# Mutating a nanobody against a Flavobacterium DUF4375 protein

A phenylalanine projected from a helix of the target, a DUF4375 domain-containing protein from Flavobacterium, presenting an aromatic ring among polar and charged neighbours. A nanobody modelled on this site was mutated stepwise, each time from the best design so far. All structures and outcomes were computed, and none was confirmed by experiment.

Target sequence: MEYVLEKIIEAIDAAKPNLPSKEILSTIAFKWNNNELTTWDGGFDLNEKKREKIVHLLAPNFIKKDSNYLEILRFLLSQEIENCCEGEFCTTTLRNCYDYLANYKNLEDVLLLLSANDDTSFDANSALFKDRLFYNGYTNVIKYIKSQKNIDKEIIERFEYYGNYFGYNAE

Starting nanobody: EVQLVESGGGVVQPGGSLRLSCVASRIILKYSSTAWYRQTPGNQRDWLATIYGEDVETYADSVKGRFTVSRDNAKNTVYLQMNSLRPEDTALYYCRDSGGSYWGQGTLVTVSS

Computed backbone of the complex, before any changes:
């Protein structure tokens, strides 16, 4: 079912702090068109422009770090990450969602923020500031990621690498 | 390197069904999406489906209505249920976690007449 932007915003506002229905979310979730007639990868995300407009309309809430919008911000960032991975292109929307979420300073979000900095997208890696990963402090971040069940040691090594780069690991 | 392990491929007749599994032994899936892709020799990988959380799903038009993606968080596993299989569905199938660079070896599906 296709919804106009106003209805989507109303659904988000009515459901907060929870996510709206899966029917609403699916209309703005990552959906790739495997189009062989376009760029090097031959496709594009059909819902990216709609997410861009939603992020723009919700930006005042993100800027003031309204906790009621935290879940929808996590969803929007995760969908922009999917688009960046498949399209190999960092959108302004990805950068904005990344920066908004980092400013909430929740330790549990550092893994999602790292995903946005993914080594597989040179465009995202060069466009996103890694200091955002450490807004809660290096020691706190390292302790948090080491406590995660089934955490890959490569992920721990990436955080330690970035901490060394910024000099945060000097005690 | 983090790897996702695909399984469940095999040989099936046209019109048949298969269920593929994707197990992430060392990846945390909170706030992430998992996507299924397939590739035939000499062609680019095609996106098929993505799931966020437990139930936010999107599908390529070519498989919508025939394929269903699902997630079992207790088993840290994502599934692709493939029904009404056709010879053109013959491919190597892959899963990938959100933001990951890691492609597994895939699982081969062959639909032979």

Residues are numbered sequentially along each chain, not by an antibody scheme.

## Thr58Ser

The Thr58Ser design was predicted to bind far more weakly than the starting nanobody. In the binder's CDR2, Thr58 had rested against the target loop residues Ala29, Phe30 and Lys31 and hydrogen-bonded to the Phe30 backbone. Serine kept the bond but lost the packing, suggesting that threonine's methyl group mattered.

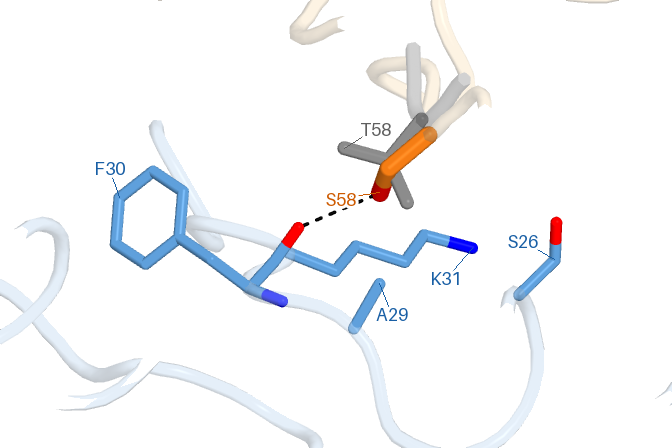
Thr58Ser, with the old side chain in gray, the new one in orange, and target Ser26, Ala29, Phe30 and Lys31 in blue. Only one of the repeated predictions is pictured each time, with dashes for its possible hydrogen bonds; the text counts only contacts that most of the models share.

## Tyr102Phe

For predicted binding, Tyr102Phe was inconsequential, and it was not kept. Removing this CDR3 hydroxyl erased a hydrogen bond to target Glu154 and left no lasting contact. Such a bond may contribute little when water can replace it.

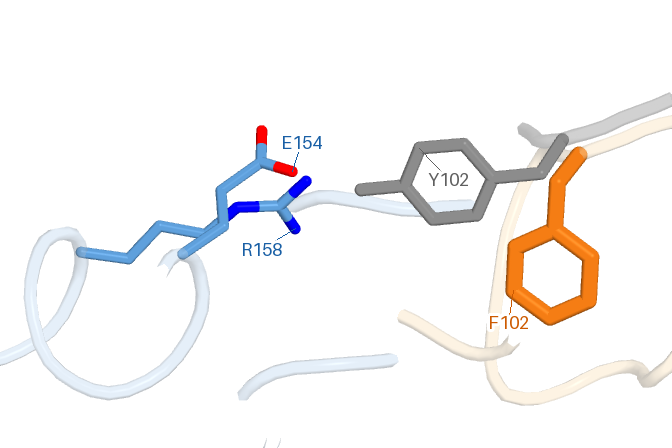
Tyr102Phe with target Glu154 and Arg158.

## Val56Asn and Thr58Tyr

Judged against the starting nanobody, Val56Asn with Thr58Tyr greatly diminished predicted binding. Binder Val56 had nestled against target Lys22, Leu25 and Phe75, while Thr58 held the target's Phe30 loop. The double mutant could not be placed reliably. Added polarity at 56 or bulk at 58 could have been responsible, but their effects were not separated.

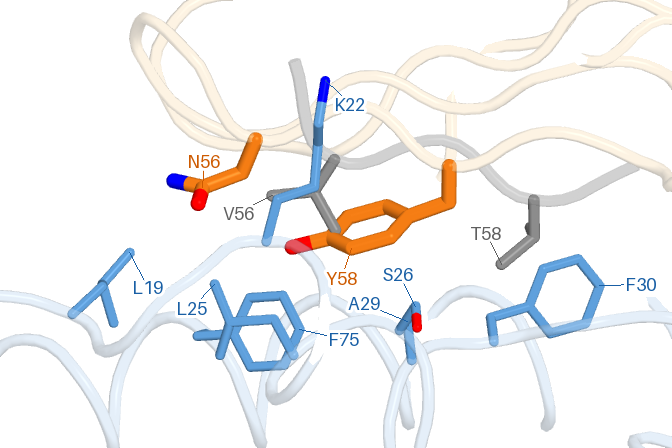
Val56Asn and Thr58Tyr with target Lys22, Leu25, Ala29, Phe30 and Phe75.

## Tyr59Phe

Tyr59Phe made no appreciable difference to modelled complex formation and was set aside. Either ring at this CDR2 position only grazed target Lys31, so the hydroxyl seemed dispensable. A new contact elsewhere, between binder Leu29 and target Leu111, brought no evident benefit.

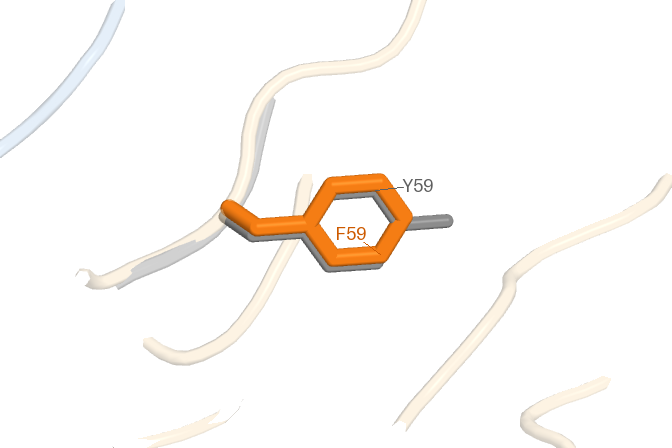
Tyr59Phe, with no target residue near enough to draw.

## Thr50Gln

Thr50Gln was a predicted improvement and gave the new best design so far. Threonine at this CDR2 position had scarcely reached target Phe30. Glutamine lay against that ring and hydrogen-bonded to target Gln79. Its extra length probably let one side chain engage both a loop and a helix.

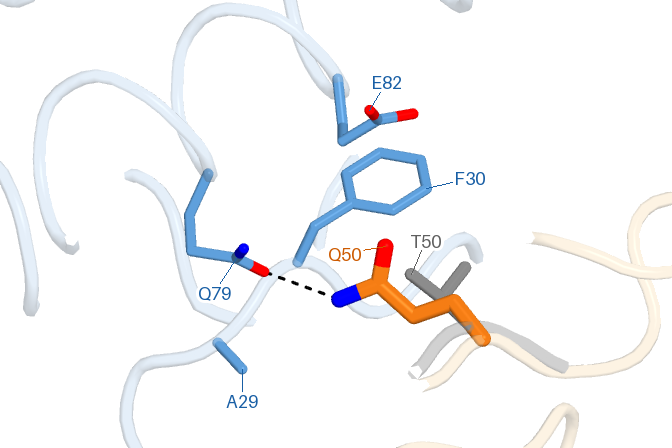
Thr50Gln with target Ala29, Phe30, Gln79 and Glu82.

## Gly100Arg

Following Gly100Arg, the binder was expected to hold the target more tightly, and the mutation was carried forward with Gln50. The CDR3 glycine had made no stable contact, whereas arginine brushed target Asp119, Asp152, Glu154 and Ile155. These contacts were faint, but a positive charge plausibly suited so acidic a patch. Elsewhere, binder Tyr31 gained packing against target Leu112, and binder Asp46 approached the target's similarly charged Glu36.

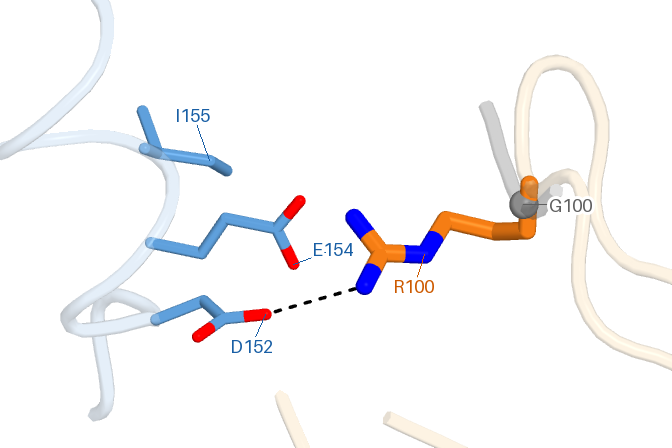
Gly100Arg with target Asp152, Glu154 and Ile155.

## Ser33Thr

The predicted binding of the Ser33Thr design was on par with the best design so far, so serine stayed. Both CDR1 side chains hydrogen-bonded to target Gln79 and leaned on Glu82, and the added methyl apparently offered nothing. A salt bridge from binder Arg26 to target Asp152 disappeared, as did the like-charge pairing of binder Asp46 with target Glu36.

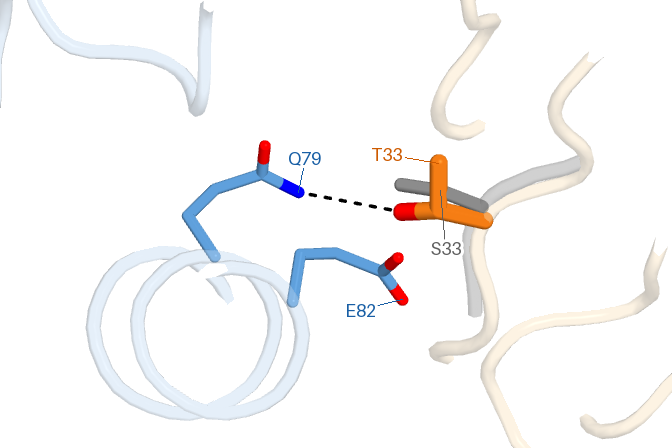
Ser33Thr with target Gln79 and Glu82.

## Tyr31Arg

For computed binding, Tyr31Arg mattered little and was dropped. In CDR1, tyrosine had hydrogen-bonded to target Arg74 and Glu108 and pressed against Arg74 and Leu112. Arginine formed salt bridges with target Glu71 and Glu108 but lay against the positive Arg74, while binder Leu29 lost touch with target Leu111. Repulsion and lost packing may have offset the new attractions.

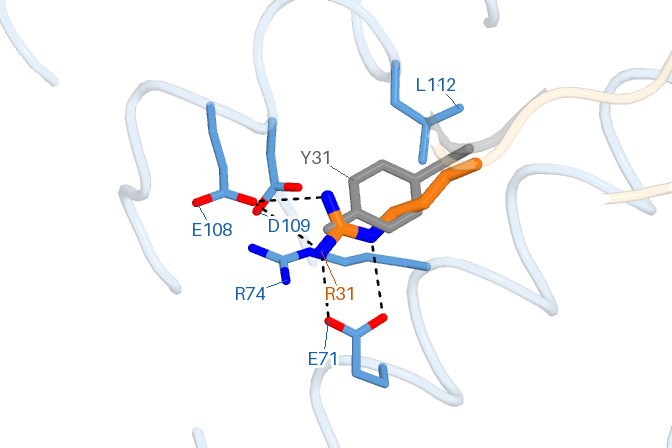
Tyr31Arg with target Glu71, Arg74, Glu108 and Leu112.

## Tyr52Arg

Compared with the best design so far, Tyr52Arg sharply reduced predicted binding. The CDR2 tyrosine had covered Phe75 and Ser78 on a target helix, and arginine retained only Phe75. Binder Val56 gained contact with that ring, but binder Asp55 parted from target Lys22. A flexible, charged chain was probably a poor substitute for a flat aromatic face.

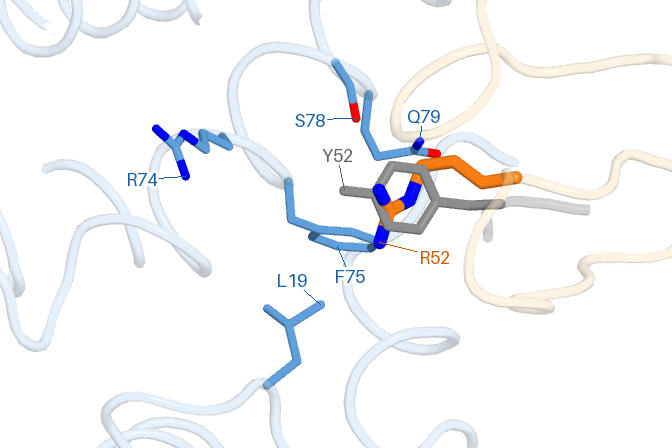
Tyr52Arg with target Leu19, Arg74, Phe75 and Ser78.

## Arg26Leu and Tyr52Trp

Together, Arg26Leu and Tyr52Trp brought a gain in modelled complex formation, and both joined the best design so far. In CDR1, Leu26 still touched target Asp152 but gave up the salt bridge. Binder Trp52 stayed against target Phe75, reached Leu19 and hydrogen-bonded to Ser78. The like-charge pairing at binder Asp46 also vanished. The larger ring offered a plausible explanation, but neither mutation was tested alone, so the credit belonged to the pair.

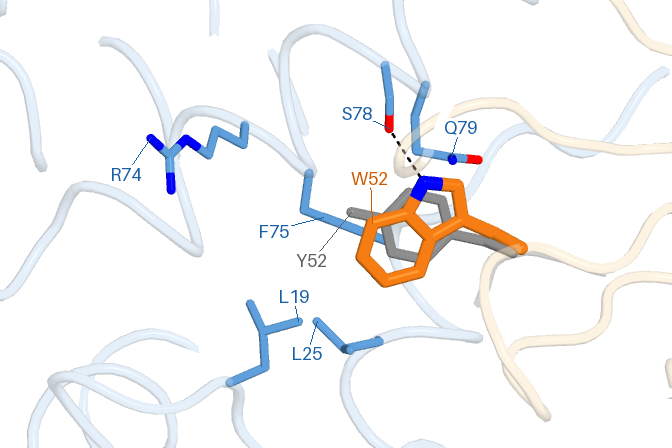
Tyr52Trp with target Leu19, Leu25, Phe75 and Ser78.

## Ile27Leu

Ile27Leu amounted to a neutral change in predicted binding and was not retained. The CDR1 isoleucine had sat against target Asn150. Leucine instead met target Ile151, and its backbone hydrogen-bonded to that of Asn150, apparently an even exchange.

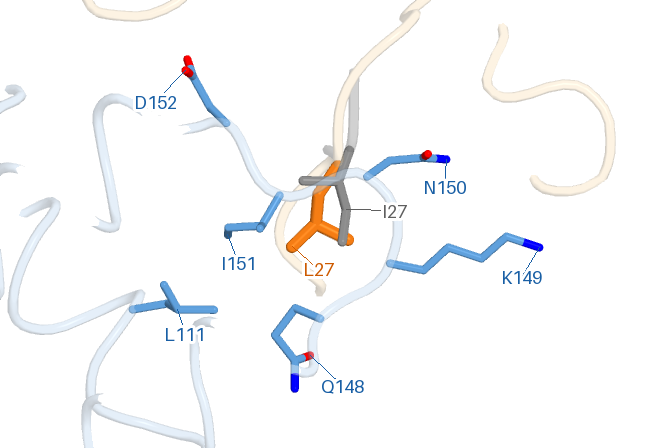
Ile27Leu with target Lys149, Asn150, Ile151 and Asp152.

## Tyr59Pro

After Tyr59Pro, the nanobody was expected to bind far less tightly. Tyrosine had only skimmed target Lys31, and the mutant had no dependable placement, so contacts did not explain the loss. Since phenylalanine had been tolerated, proline may have disturbed CDR2 itself by removing the aromatic ring and backbone NH or by restricting the chain.

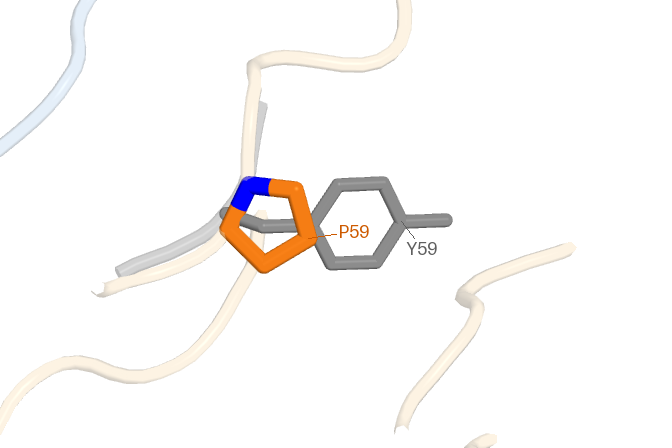
Tyr59Pro laid onto the earlier design's pose, with no target residue near enough to draw.

## Trp52Gln

The Trp52Gln design had far weaker predicted binding than the best design so far. Tryptophan had engaged target Leu19, Phe75 and Ser78, whereas glutamine yielded no trustworthy model of the complex. Glutamine can also donate a hydrogen bond, so this result, like that for arginine, pointed to a need for aromatic surface.

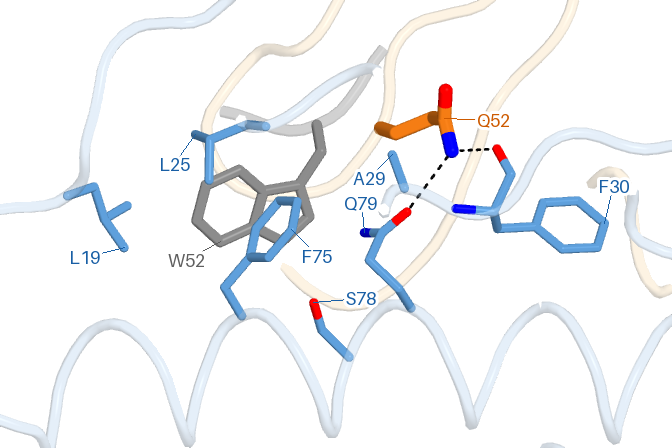
Trp52Gln with target Leu19, Phe75, Ser78 and Gln79.

## Tyr102Arg

For predicted binding, Tyr102Arg neither helped nor hurt, and tyrosine remained. By now the ring only grazed target Glu154, and arginine found no consistent partner despite its complementary charge. As with phenylalanine, the position seemed peripheral.

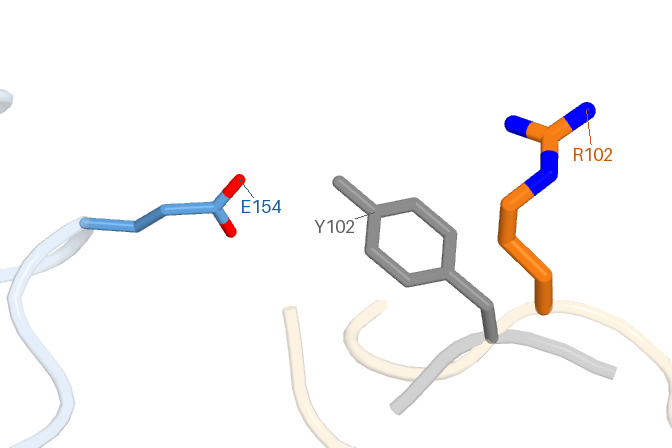
Tyr102Arg with target Glu154.

## Leu29Lys

Judged against the best design so far, Leu29Lys left computed binding about the same and was not adopted. This CDR1 mutation traded hydrophobic contact with target Leu111 for a salt bridge to Asp119, while binder Arg100 lost its packing against target Ile155. The gain and losses may have cancelled.

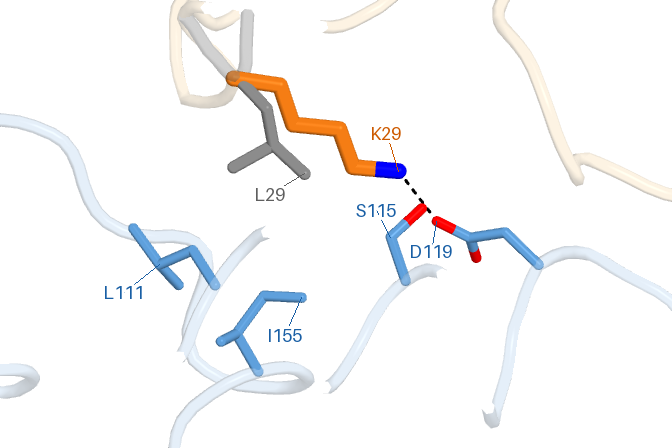
Leu29Lys with target Leu111, Ser115, Asp119 and Ile155.

## The resulting nanobody

The best design overall carried Arg26Leu, Thr50Gln, Tyr52Trp and Gly100Arg. It was predicted to bind far better than the start. In its confidently modelled interface, binder Arg100 formed a salt bridge with target Asp119 and lay against Ile155.

Final sequence: EVQLVESGGGVVQPGGSLRLSCVASLIILKYSSTAWYRQTPGNQRDWLAQIWGEDVETYADSVKGRFTVSRDNAKNTVYLQMNSLRPEDTALYYCRDSGRSYWGQGTLVTVSS

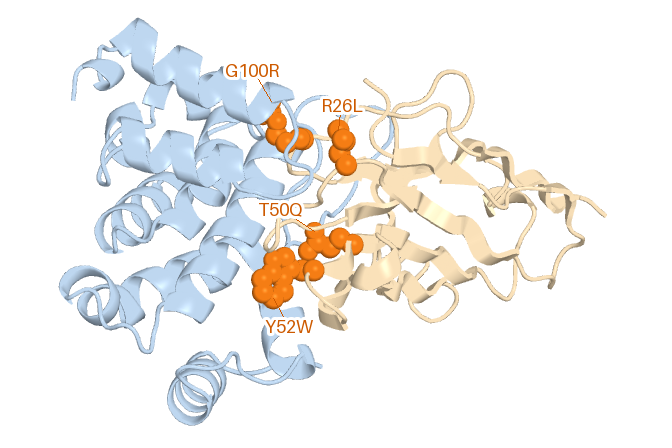
The final complex, with the target in pale blue, the binder in pale orange and the mutated side chains as orange spheres.

## What this target wanted from a binder

The predictions favored a closely fitted CDR2: glutamine at 50 to span target Phe30 and Gln79, a large aromatic at 52 against target Phe75, and threonine at 58 on the target's Phe30 loop. They also favored arginine at binder position 100, beside the acidic patch. Several unmutated binder residues supported the modelled interface, though their importance went untested: Trp47 on the Phe30 loop, Asp61 at target Lys31, and Tyr37 and Arg96 at target Glu86.

The substitutions tried at binder positions 27, 29, 31, 33 and 102 were tolerated without predicted gain, even when they added salt bridges. The predictions argued against replacing the aromatic at 52 with a charged or polar chain, trimming 58 to serine, combining asparagine at 56 with tyrosine at 58, and placing proline at 59.